# Mutating a minibinder against 5-formyltetrahydrofolate cyclo-ligase

The binder covered a surface of Corynebacterium 5-formyltetrahydrofolate cyclo-ligase made up of a helix rich in charged residues, a loop with exposed backbone groups, and a largely nonpolar patch of strand and loop. The structures were computer models, and all effects on binding were predicted from them rather than measured.

Target sequence: MPSSSDIKEQLRTRLLRARRGLSAEKRAEWTTALREQLEPELAGVSSVAAYWPLGSEPGGADFIPWLSRRVDRVLLPITCGNGVLNWAEYKGTHSMQPGQLGISEPAGPRFDSRVLCGCDLILAPAIAIDAAGNRLGKGGGYYDRALSLVPRNHPAVLAMVYPTEFLDSIPAGSHDRRVEAVVTAAGIHRFSS

Starting binder, 63 residues: SSEKLEKLLRQLFYYGFTDEDFEEFKKNLIQLGYSEEDIAFLTIVYALLKAEDEEESSSDEFQ

This is the structural model for those sequences.
Amino acid sequence: MPSSSDIKEQLRTRLLRARRGLSAEKRAEWTTALREQLEPELAGVSSVAAYWPLGSEPGGADFIPWLSRRVDRVLLPITCGNGVLNWAEYKGTHSMQPGQLGISEPAGPRFDSRVLCGCDLILAPAIAIDAAGNRLGKGGGYYDRALSLVPRNHPAVLAMVYPTEFLDSIPAGSHDRRVEAVVTAAGIHRFSS
Amino acid sequence: SSEKLEKLLRQLFYYGFTDEDFEEFKKNLIQLGYSEEDIAFLTIVYALLKAEDEEESSSDEFQ
């Protein structure tokens, strides 16, 4: 009998392989549509905690510049090891610098994940989202730990996934923070609490 | 260490690192002072990951 952990890992492997295999043309098509779906959600939003997408991830390579033109503040995660994220403000491409292990990060003051509670919106990375708003992440627990500090519905947590990554169900723990909505190229789905 | 970088690169590739991401990664490591030997090693690792991934994508061996 496969365990919950085995099912999640099988899902990650399959979905990430499909994501890596997405053509550049399809990825661009879905990125454009996803941004069109997301843009109305940014109206009236001042501060957003987001992430810098990997090239295969939803949102596209210039996602943070795109986002920063539509809101007043963008916070980006800084991986600290041991499952911990800190945060720093994106102040334009010129403010980006290499982190210790070669991953680009914003320069300037660092904040722990309690800063998320003061944001208007949180965009969380996900490999998949299910019909109940459960998020399948990368398995390191970084966002699960950070989001555990965020009260339900304040601020809202949104995830971006490709249309094929919105699933009927994902194994979920009772302690995991569900997202309030999922955005895909096909539209936005809001979850009931 | 180069072991940490290799482990990180394998994880990043698994999670969707592209050629463009890898070029930026190399530029960052050069700026941080990593040796040409370290960069060459990681380039070989990246090429092998791509080759392995292409082989698995053409296979129906999932069980």

The binder's first helix laid L5, L8 and L12 against target L101 and I103, while F13, Y14 and Y15 reached the charged helix. The following loop and D21 met target residues 54 to 56, and the rest of the second helix covered target P98 and G102 to S104. In the third helix, D53 and E56 formed salt bridges with target R20 and R17. Each design was built on and compared with the best so far, called the reference.

## Design 1: L29R

Replacing L29 in the second helix with arginine sharply decreased predicted affinity. The leucine had only grazed target L101 and G102, and the mutant could not be placed reliably. A long, charged side chain may have been hard to accommodate beside this nonpolar patch. The starting binder remained the reference.

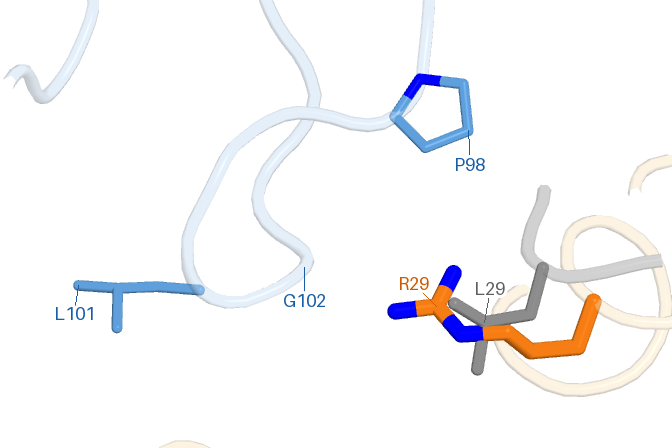
L29R, with the old side chain in gray, the new one in orange, and target P98, L101 and G102 in blue. In every panel, a dashed line is a polar contact in that particular model; the text follows the consensus of the predictions, so the two can differ.

## Design 2: T18D

The loop mutation T18D was computed to be favorable. Threonine had rested against target G55 and S56; aspartate touched only G55, while neighboring binder F17 gained a contact with target I103. Aspartate often stabilizes the start of a helix and may have done so here. This design became the reference.

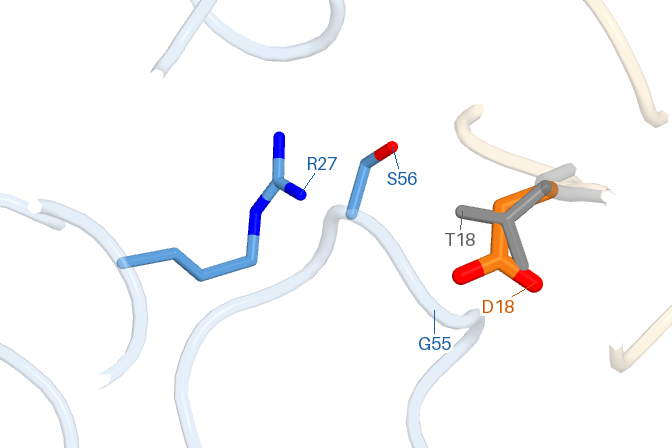
T18D beside target R27, G55 and S56.

## Design 3: Y15M, F25W and S57V

With Y15M, F25W and S57V, one in each helix, predicted affinity decreased. Y15 had touched target L16 and K138 and hydrogen-bonded to the K138 backbone; methionine lost that bond and lay against L54, I103 and K138. W25 exchanged contact with target I103 for a hydrogen bond to the L101 backbone, and V57 made no lasting contact. The binder shifted, separating F13 and Y14 from target R20. No single mutation could be blamed, and the set was discarded.

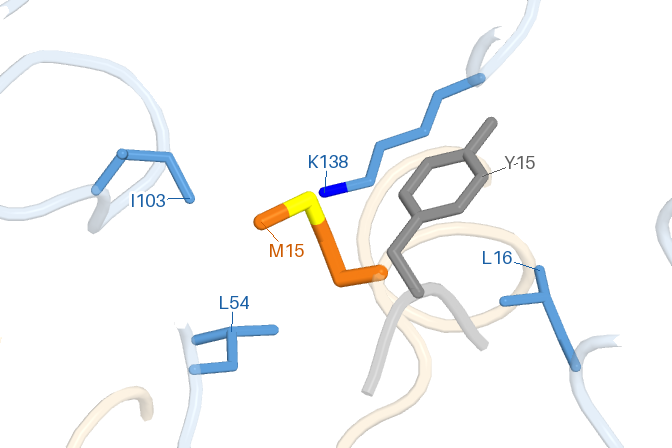
Y15M among target L16, L54, I103 and K138.

## Design 4: G16L, D53E and E56D

Combining G16L in the loop with D53E and E56D in the third helix was computed to be strongly unfavorable. No dependable binding arrangement emerged. G16 had hydrogen-bonded through its backbone to target S56, a close approach that leucine might obstruct. The other mutations preserved charge but altered the reach toward target R20 and R17. Either disturbance could have contributed, and none of the three was kept.

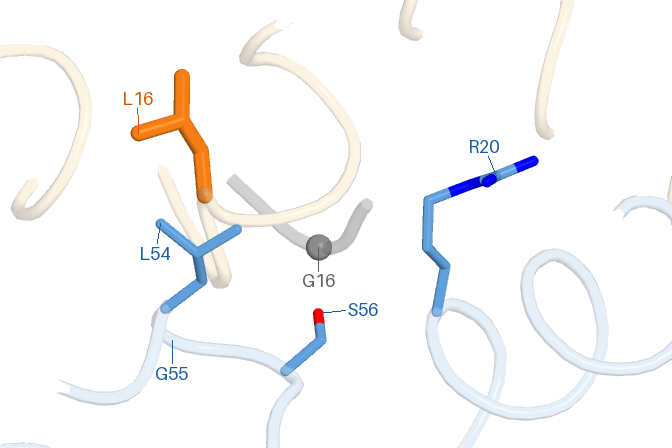
G16L near target R20, L54, G55 and S56, with the variant superimposed on the earlier design's pose.

## Design 5: Y46F

Predicted affinity decreased steeply when Y46F removed a hydroxyl from the third helix. Neither ring made sustained contact with the target, yet binder G16 lost one hydrogen bond to target S56, and D18 lost contact with target G55. The effect was presumably indirect, perhaps transmitted through the binder's fold to its loop. Y46 was retained.

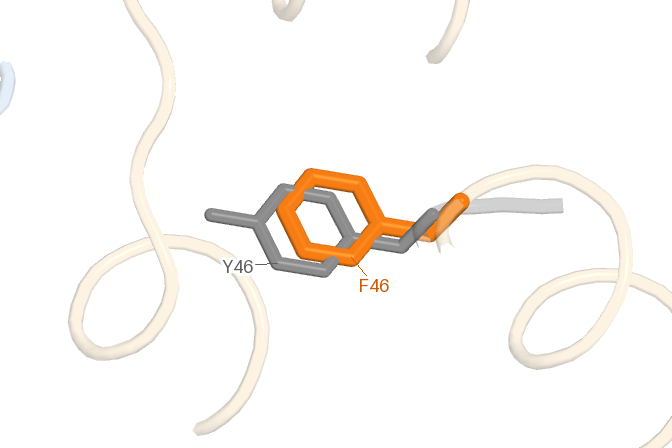
Y46F, with no target residue near enough to be drawn.

## Design 6: F25W

On its own, F25W left predicted affinity about the same. Phenylalanine had lain against target G102 and I103; tryptophan kept the G102 contact and, having a ring NH, hydrogen-bonded to the L101 backbone. The binder shifted, bringing K7 and Q11 onto target L101 but parting L12 from target I103, and F13 and Y14 from target R20. Gains and losses apparently balanced, and the reference stood.

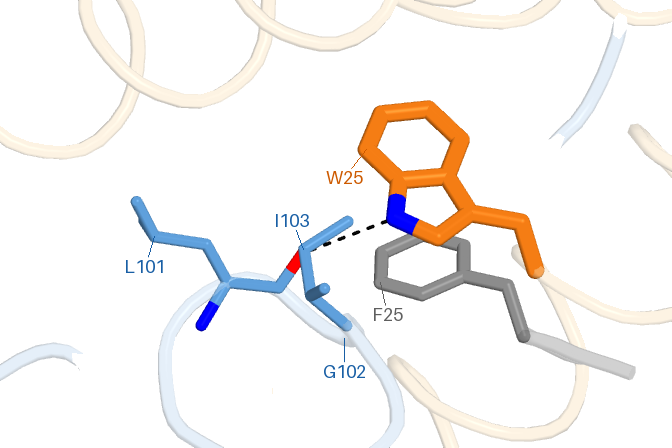
F25W alongside target L101, G102 and I103.

## Design 7: Y14K

The first-helix mutation Y14K was computed to be roughly neutral. In the reference, Y14 held target R20 through a backbone hydrogen bond. Lysine preserved that bond, formed a salt bridge with target E9 and lay against L16. The charges were complementary, but the cost of drawing them out of water may have offset their attraction. The reference did not change.

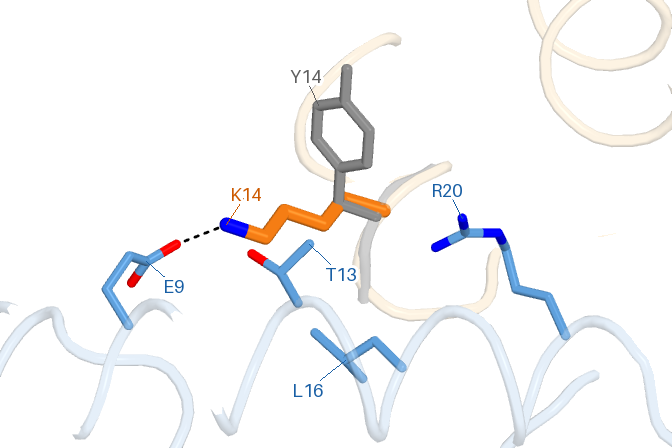
Y14K facing target E9, T13, L16 and R20.

## Design 8: L8E, Y14M and L32R

Together, L8E, Y14M and L32R produced a large decrease in predicted affinity. Binder E8 still touched target L101, M14 kept the backbone bond to R20, and R32 stayed on P98 while adding a hydrogen bond to the G99 backbone. However, binder F17 and F25 both lost target I103. Placing two charges on a nonpolar patch was a plausible cause, though the mutations were not tested separately. All three were dropped.

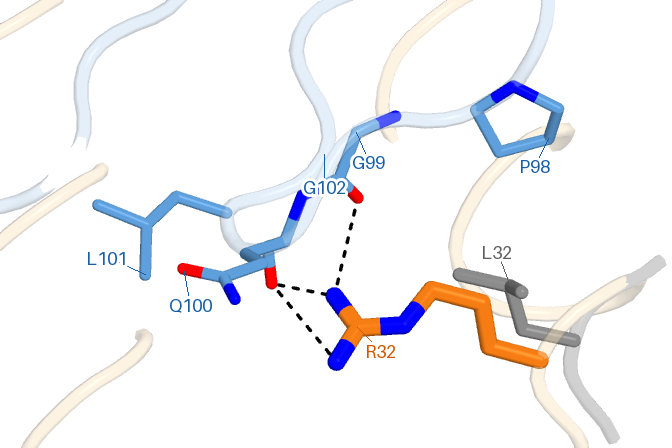
L32R beside target residues P98 to G102.

## Design 9: D21E

Lengthening D21 in the second helix to glutamate was computed to be highly unfavorable. Aspartate had hydrogen-bonded to the backbone of target G55, whereas the mutant's position on the target was uncertain. Because the charge was unchanged, the result suggested that this site depended on side-chain length. D21 stayed.

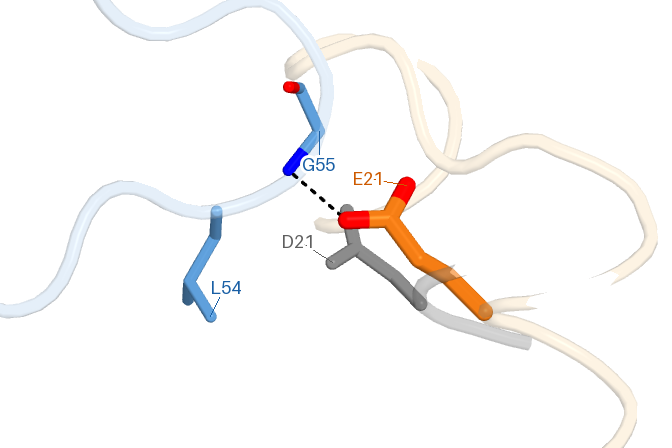
D21E next to target L54 and G55.

## Design 10: F17Y

The loop mutation F17Y greatly decreased predicted affinity. Phenylalanine had touched both target L54 and I103, but tyrosine kept only L54, and binder D18 lost target G55. New contacts from binder L32 to target Q100 and from D53 to target R17 did not compensate. The added hydroxyl was probably too bulky or too polar for this space, and the mutation was rejected.

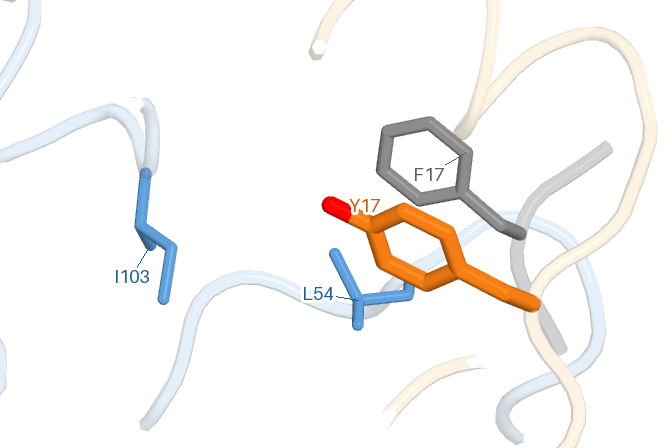
F17Y with target L54 and I103.

## Design 11: L12Y

Introducing L12Y into the first helix made little difference to predicted affinity. Tyrosine maintained leucine's contact with target I103 and added a hydrogen bond to the L101 backbone. Elsewhere, binder D21 gained target L54 while F25 lost I103, so the larger ring may simply have traded one interaction for another. Leucine was retained.

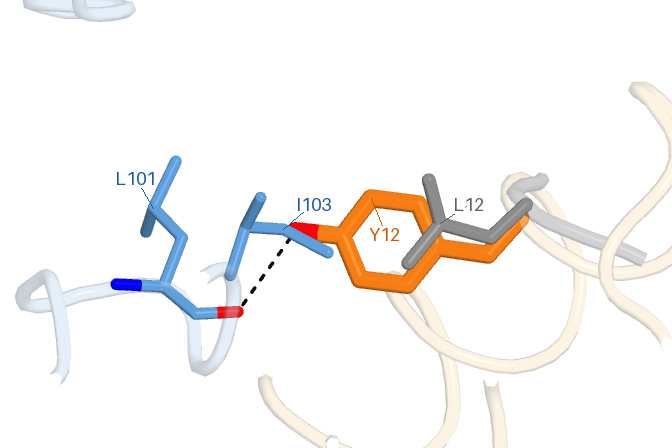
L12Y near target L101 and I103.

## Design 12: Y14K, Y15F and F25W

When Y14K, Y15F and F25W were combined, predicted affinity increased. K14 again paired with target E9 and touched L16, and W25 again bonded to the backbone of target L101. F15 stayed against target L16 and K138 without tyrosine's hydrogen bond. Target I103 gained binder L8 but lost L12 and F17.

Y14K and F25W had each been neutral alone, so the gain could have come from Y15F or from cooperation among the mutations. Unlike the earlier designs containing W25, this one preserved the first helix's contacts with target R20. It became the reference, with all three mutations carried forward.

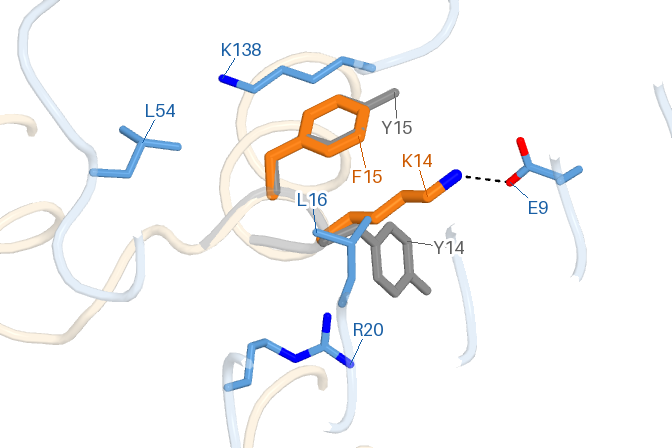
Y14K and Y15F among target E9, L16, R20, L54 and K138.

## Design 13: F17A

Trimming the loop residue F17 to alanine was computed to be favorable. The ring had rested on target L54, which alanine scarcely reached, but binder D21 now touched L54 and L12 regained target I103. Taken with the result for the larger tyrosine, this suggested that less bulk here let neighboring residues settle against the target. The design became the new reference.

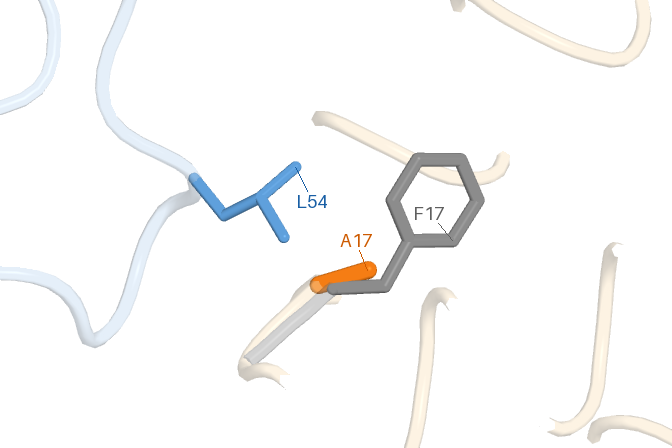
F17A beside target L54.

## Design 14: K4E

The charge reversal K4E, early in the first helix, left predicted affinity essentially unchanged. Lysine had leaned on target L101, and glutamate only brushed it. Neither formed a salt bridge with the target, which may explain the tolerance of either charge. K4 was kept.

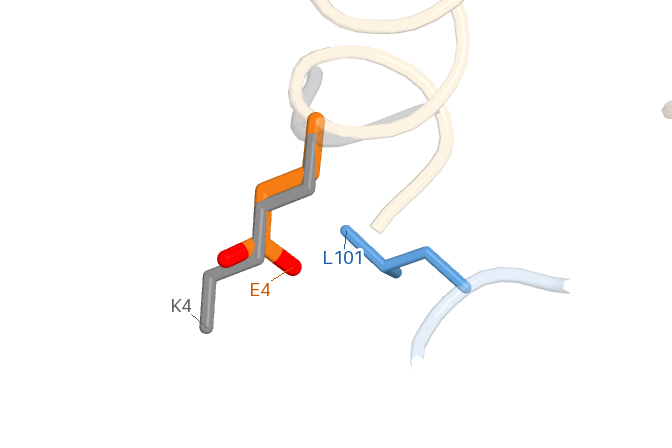
K4E near target L101.

## Design 15: Y46F

Repeated on the current reference, Y46F was computed to be about neutral. As before, neither residue steadily engaged the target, but this time no contacts were lost elsewhere. The intervening mutations may have made the loop less dependent on the hydroxyl, although the contacts did not show how. The mutation was not adopted.

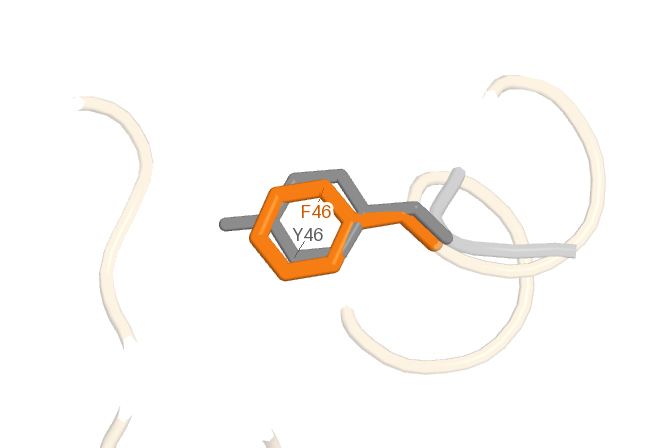
Y46F, with no target residue within drawing range.

## Design 16: Q11K

With Q11K in the first helix, predicted affinity held roughly steady. Neither glutamine nor lysine made a persistent contact with the target, so the added charge apparently found no partner. Binder D53 gained packing against target R20 without evident benefit, and the reference was retained.

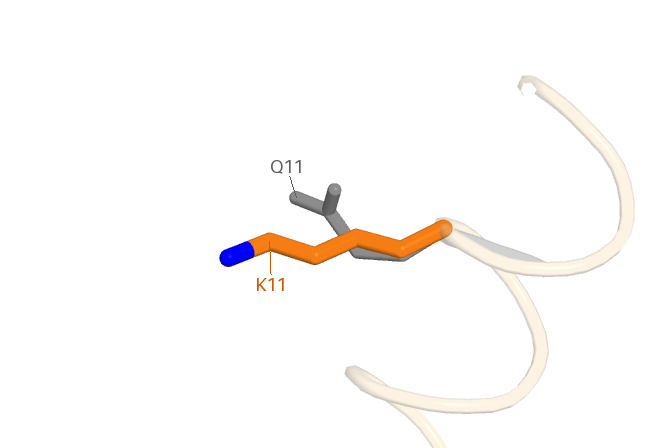
Q11K, with no target residue close enough to appear.

## The final design and what the target favors

Design 13 was the best overall, carrying Y14K, Y15F, F17A, T18D and F25W. Its predicted affinity was far higher than that of the starting binder, and its interface was modelled with confidence.

Final sequence: SSEKLEKLLRQLFKFGADDEDFEEWKKNLIQLGYSEEDIAFLTIVYALLKAEDEEESSSDEFQ

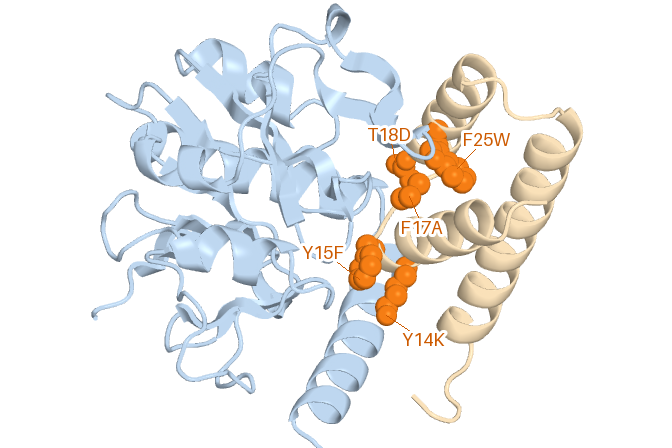
The final complex, with the target in pale blue, the binder in pale orange, and side chains that differ from the start as orange spheres.

On the target's nonpolar patch, the predictions favored binder leucines at 5, 8 and 12 against L101 and I103, and Q31 and L32 against P98. An aromatic residue at binder position 25 covered target G102, while N28 hydrogen-bonded to G102 and S104. Along the charged helix, the favored design paired K14, D53 and E56 with target E9, R20 and R17, respectively. Binder F13 rested on target R20, and F15 lay among target L16, I127 and K138. K14, F15 and W25 were favored as a set.

Opposite target residues 54 to 56, the predictions favored short side chains: glycine at 16 with its backbone hydrogen bonds, alanine at 17, and aspartates at 18 and 21. They argued against tyrosine at 17, glutamate at 21 and arginine at 29 and, less certainly, against bulk at 16 or charges at 8 and 32. Tyrosine remained the safer choice at 46, where the predicted cost of losing the hydroxyl depended on the rest of the sequence.